Reading a minibinder interface on a DUF4468 protein

The starting design is a 72-residue minibinder that lays its first and third helices against a DUF4468 domain-containing protein from Weeksellaceae. The target sequence may represent one domain of that protein.

Target: MKRFFLSVMLAVSALAFAQQKPVREIYNYTAKNDAALVKAKTDLFLLDVVSSGRFTVEPISSGTDHLDLFLIMPLEAGKIKSRLRYDFMKESFVVSLSNSHLITRDNKFVKIDNEKDRNHKTILDNLKNLVFKTYEKEIYK

Starting design: SKLRAFVDEQINKLRGIVRTLLAGTTSPDDIAAYKDFLKQIDEIEANPDAEQALRQIQAAIREVIEYLQALN

Most contacts fall on the helical stretch of the target from L37 to S51. On binder helix 1, F6 and Q10 rest against target L47, K13 forms a salt bridge with target D43, and I17 meets target K39 and A40. On binder helix 3, Q58 hydrogen-bonds to target D48 and S51, while I61, R62, I65, L68 and Q69 cover the surface around target L37, A40 and L44. The binder's last residue, N72, reaches target K32.

All structures here are computed, so every effect on binding is a prediction rather than a measurement. Each candidate makes one substitution in the running best, initially the starting design, and is compared with it.

1. E9K appears strongly detrimental to predicted binding. Binder E9, on helix 1, only grazes target P59 and S62, yet with lysine there the binder cannot be placed reliably. The substitution reverses a charge, which may matter, but such faint contacts do not explain so large a loss. E9 stays.

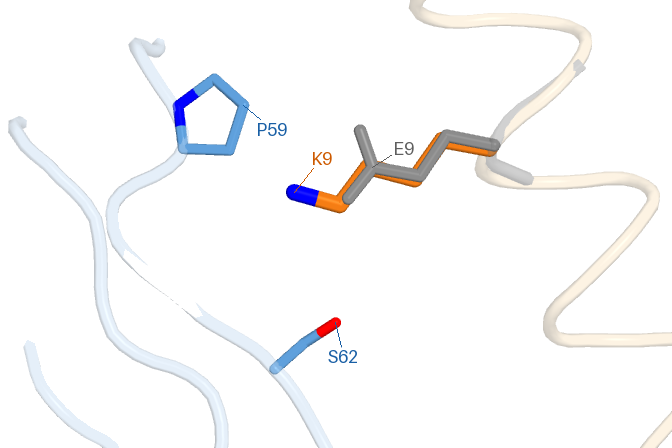
E9K near target P59 and S62, with the variant laid onto the earlier pose; in close-ups the old side chain is gray, the new one orange and target residues blue. Here and below, any dashes link polar atoms that lie close in one sampled model; only those that persist from model to model count as bonds in the text.

2. For the N72L variant, we'd expect binding on par with the running best's. Binder N72 touches target K32 and hydrogen-bonds to its backbone. Leucine keeps the touch but loses the bond, and binder Q69 also loses its hydrogen bond to the backbone of target K141. These bonds at the binder's tail seem to contribute little. The substitution is not kept.

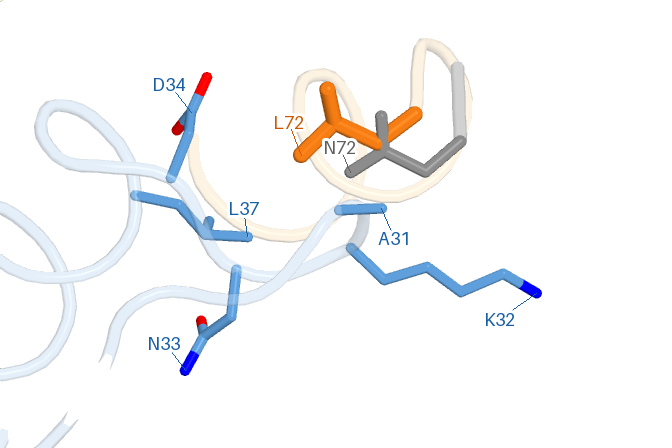
N72L with target A31, K32, N33, D34 and L37.

3. Q58P is expected to weaken binding greatly. Binder Q58, on helix 3, lies against target L47 while hydrogen-bonding to D48 and S51, and the proline variant has no dependable pose. Proline cannot make those side-chain bonds and also tends to disrupt helices, so this candidate alone cannot separate the two causes. Q58 stays.

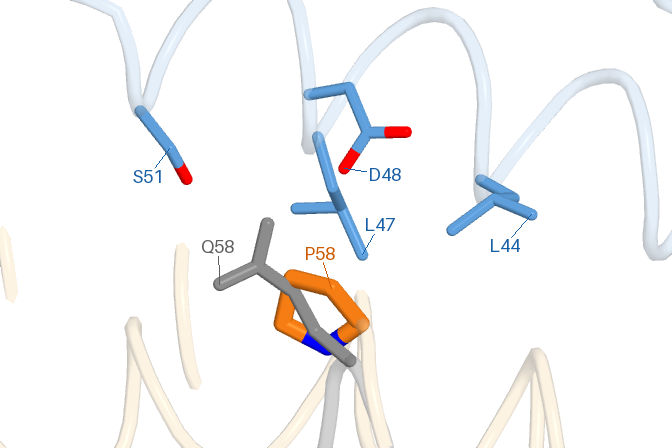
Q58P with target L44, L47, D48 and S51.

4. The predicted effect of Q58F on binding is severely detrimental. Phenylalanine fits a helix more readily than proline and could in principle cover target L47, but again no trustworthy pose emerges. Its ring offers target D48 and S51 no substitute for the glutamine amide, a likely reason for the loss. The running best is unchanged.

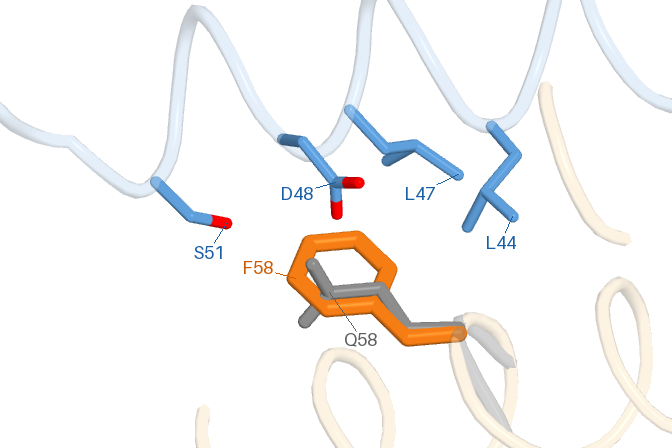
Q58F, laid onto the earlier pose, with target L44, L47, D48 and S51.

5. F6I appears inconsequential for predicted binding. Binder F6 spreads over target L47, V50 and V57, whereas the smaller isoleucine just brushes L47. Binder I17 and I61 also lose contact with target K39 and A40, respectively. The nonpolar patch under the ring looks valuable, but we infer that the interface depends little on it. F6 is retained.

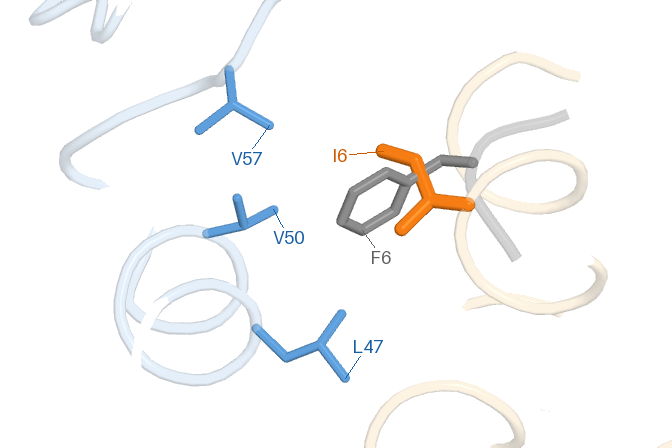
F6I with target L47, V50 and V57.

6. For the Q58L variant, we'd expect binding far weaker than the running best's. Leucine favors helices and is close to glutamine in size, yet the binder's placement is again uncertain. This makes bulk or helix disruption less convincing as a shared explanation, and points toward the missing hydrogen bonds to target D48 and S51. Q58 stays.

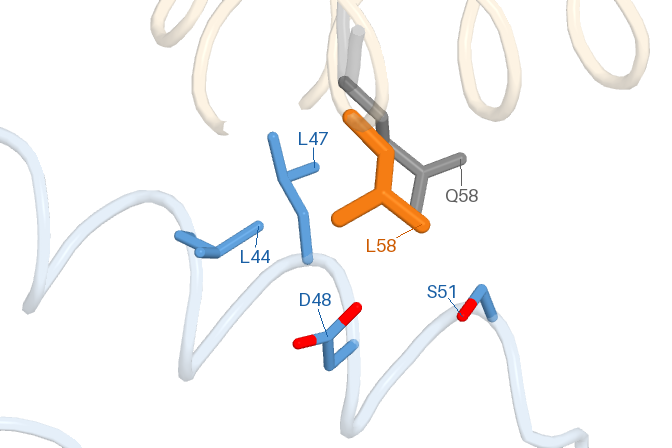
Q58L with target L44, L47, D48 and S51.

7. Q58M is expected to weaken binding, plainly though less severely than the earlier substitutions here. Methionine is unbranched and flexible like glutamine, which may soften the loss, but it too gives no reliable pose. All four replacements lack a side-chain hydrogen-bond donor, suggesting that target D48 and S51 need a polar partner. We keep Q58.

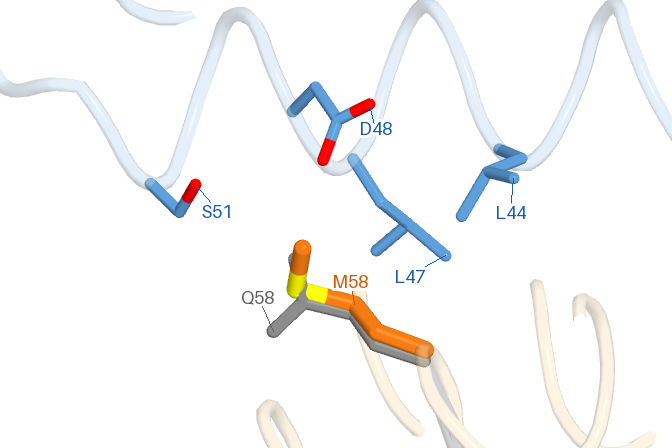
Q58M with target L44, L47, D48 and S51.

8. The predicted effect of Q10M on binding is strongly favorable. Binder Q10 rests on target L47 without making a hydrogen bond to the target. Methionine keeps that contact and adds one with target D43, and its nonpolar chain probably suits the leucine surface better than an amide does. Along helix 1, K2 gains a salt bridge with target E58, F6 reaches target L46, and E9 hydrogen-bonds to target S62, although binder Q69 loses its bond to target K141. The Q10M design becomes the running best.

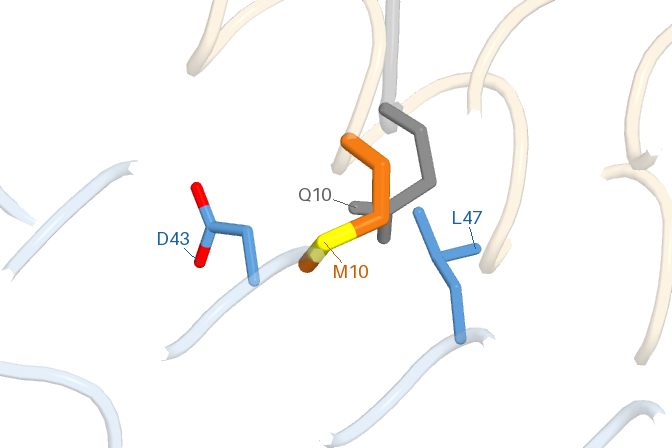
Q10M with target D43 and L47.

9. K2A appears inconsequential for predicted binding. Alanine removes the new salt bridge between binder K2 and target E58 and makes no lasting contact of its own. Exposed ion pairs compete with water and often add little, so this one probably does not account for the gain from Q10M. K2 is retained.

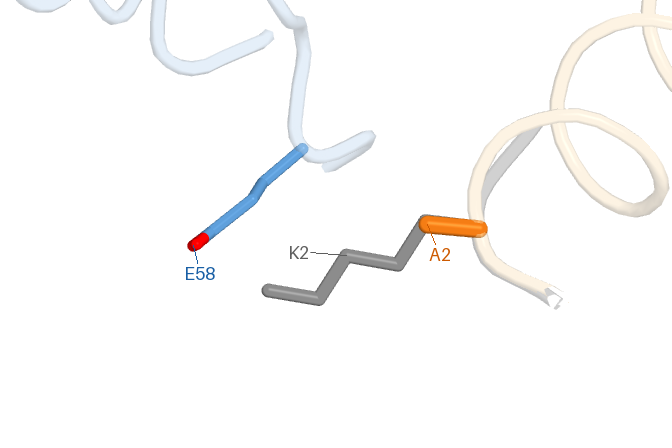
K2A with target E58.

10. For the I41L variant, we'd expect binding much like the running best's. Binder position 41 lies on helix 2, and neither isomer makes persistent contact with the target. Binder I61 picks up contacts with target D43 and L44, but with no evident benefit. This conservative exchange away from the interface is not carried forward.

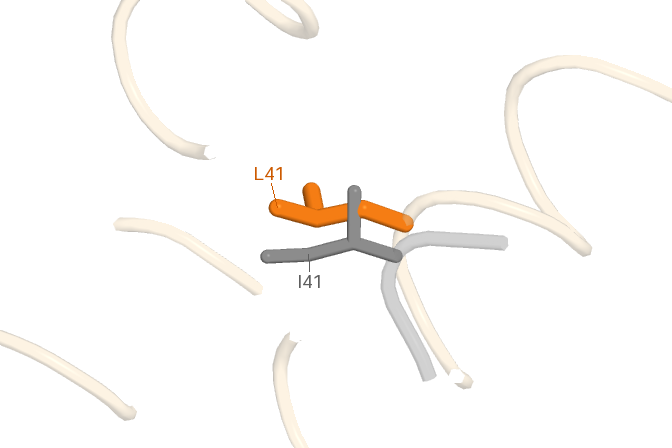
I41L, with no target residue close enough to be drawn.

11. F6Q is expected to leave binding about as it is. Binder F6 now covers target L46, L47, V50 and V57, while glutamine holds no steady contact. The result agrees with F6I in suggesting that the ring is dispensable. However, this variant is modeled in a different pose, so it is not a clean test of the original interface. F6 stays.

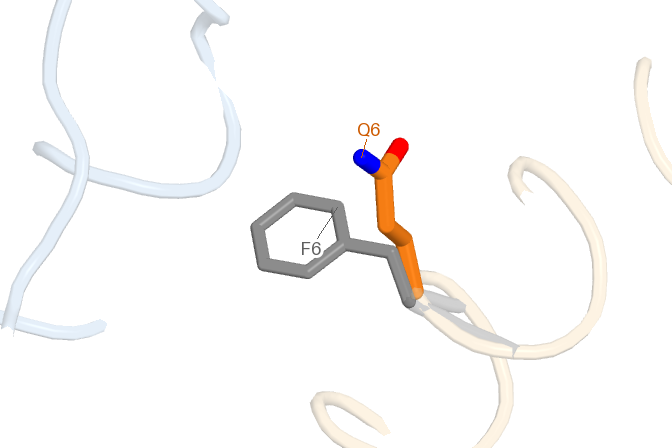
F6Q, with the old binder laid onto the new pose and no target residue close enough to be drawn.

12. The predicted effect of M10G on binding is severely detrimental. Glycine has no side chain to take over from binder M10 against target D43 and L47, and its flexibility can also destabilize a helix. Read alongside Q10M, this suggests that the position needs a side chain to fill the space, preferably a nonpolar one. M10 is kept.

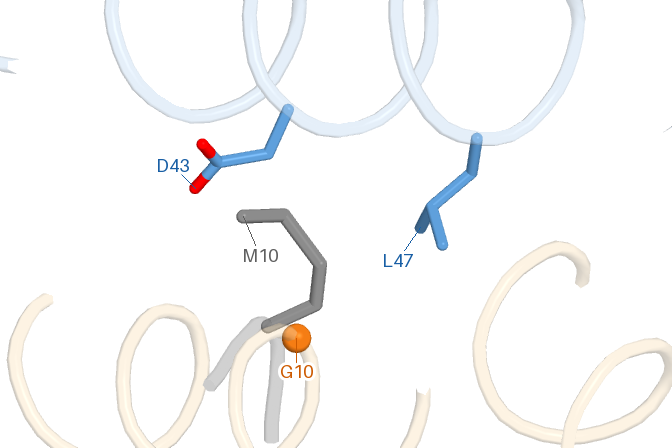
M10G with target D43 and L47.

13. I65D appears detrimental to predicted binding. Binder I65, on helix 3, sits against target L37, A40 and K41. With aspartate the pose shifts, and the new carboxylate pairs with target K141 but also lies near the like-charged E138. Binder F6 leaves target L46 and L47, and binder K2 loses its salt bridge. New contacts, from binder F6 and M10 to target S51 and from binder K13 to target L47, do not compensate. The largely nonpolar patch probably cannot accommodate a charge, and I65 stays.

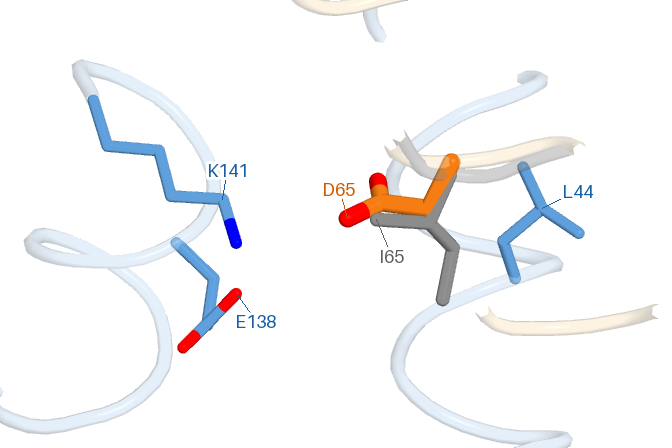
I65D, with the old binder laid onto the new pose, and target L44, E138 and K141.

14. For the L21I variant, we'd expect binding comparable to the running best's. Binder L21, on helix 1, makes only glancing contact with target A36. Isoleucine sits against it more fully, and binder I61 gains contact with target D43. Either nonpolar side chain seems adequate beside this small residue, so L21 is retained.

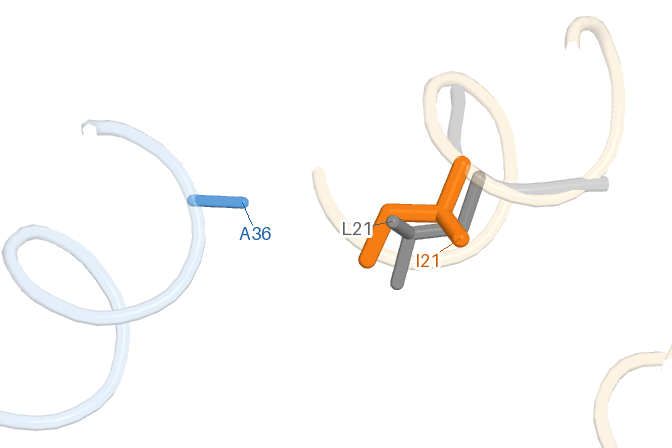
L21I with target A36.

15. K13F is expected to improve binding clearly. Binder K13 lies against target D43 and forms a salt bridge with it. Phenylalanine gives up the charge pairing but still touches D43, and it adds target K39 and the strand residues L67 and F88. Binder E9 also gains a hydrogen bond to the backbone of target S62, M10 reaches target L46, and I17 reaches target A36. Burying a ring against nonpolar side chains is plausibly worth more than the ion pair. K13F joins Q10M in the running best.

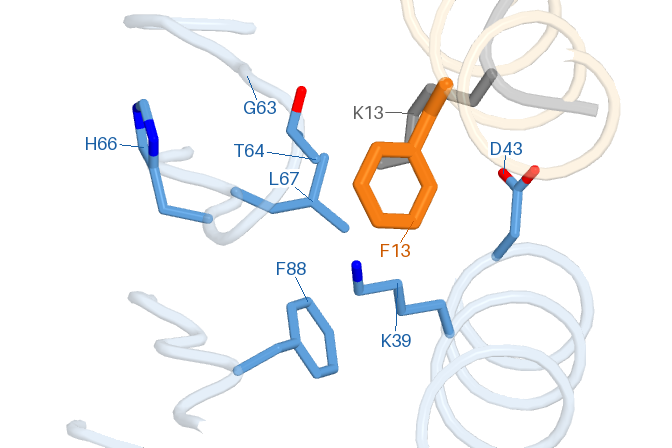
K13F with target K39, D43, G63, T64, H66, L67 and F88.

16. The predicted effect of N72G on binding is neutral. Glycine loses the hydrogen bond to the backbone of target K32 and keeps no regular contact with the target. As with N72L, the binder's terminal residue seems to matter little. N72 stays.

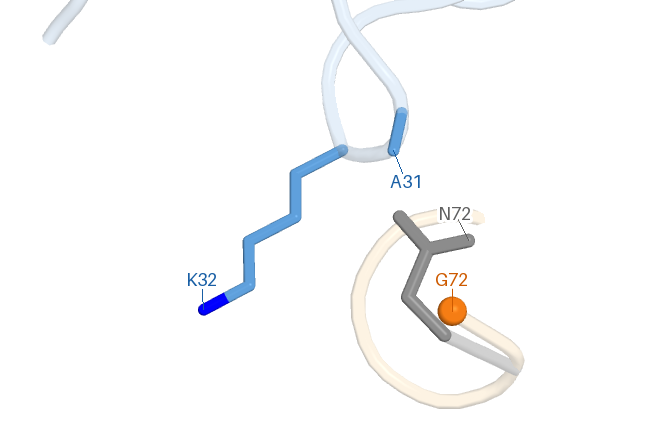
N72G with target A31 and K32.

The best design overall is Q10M/K13F. It is predicted to bind far better than the starting design, and its interface is modeled with confidence.

Final design: SKLRAFVDEMINFLRGIVRTLLAGTTSPDDIAAYKDFLKQIDEIEANPDAEQALRQIQAAIREVIEYLQALN

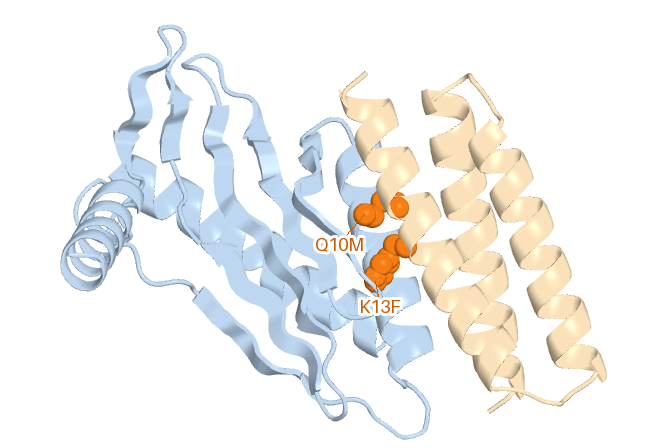
The whole final complex, with the target pale blue, the binder pale orange and the side chains that differ from the start as orange spheres.

What does this target want from a binder? The predictions favor substantial nonpolar side chains in the middle of binder helix 1: methionine at position 10, against target D43, L46 and L47, and phenylalanine at position 13, reaching target L67 and F88. On helix 3 they favor glutamine at position 58, which hydrogen-bonds to target D48 in the final model, and isoleucine at position 65, over target L37, A40 and K41. Binder I17, I61, R62 and L68 also line the interface, but their individual importance is untested.

Binder positions 2, 6, 21, 41 and 72 tolerate the substitutions tried, though F6Q alters the pose. The predictions argue against lysine in place of E9, glycine at position 10, nonpolar residues at position 58 and aspartate at position 65. Overall, they reward covering the target's nonpolar surface while keeping a polar partner for target D48, and give little weight to the salt bridge and hydrogen bond at the binder's two ends.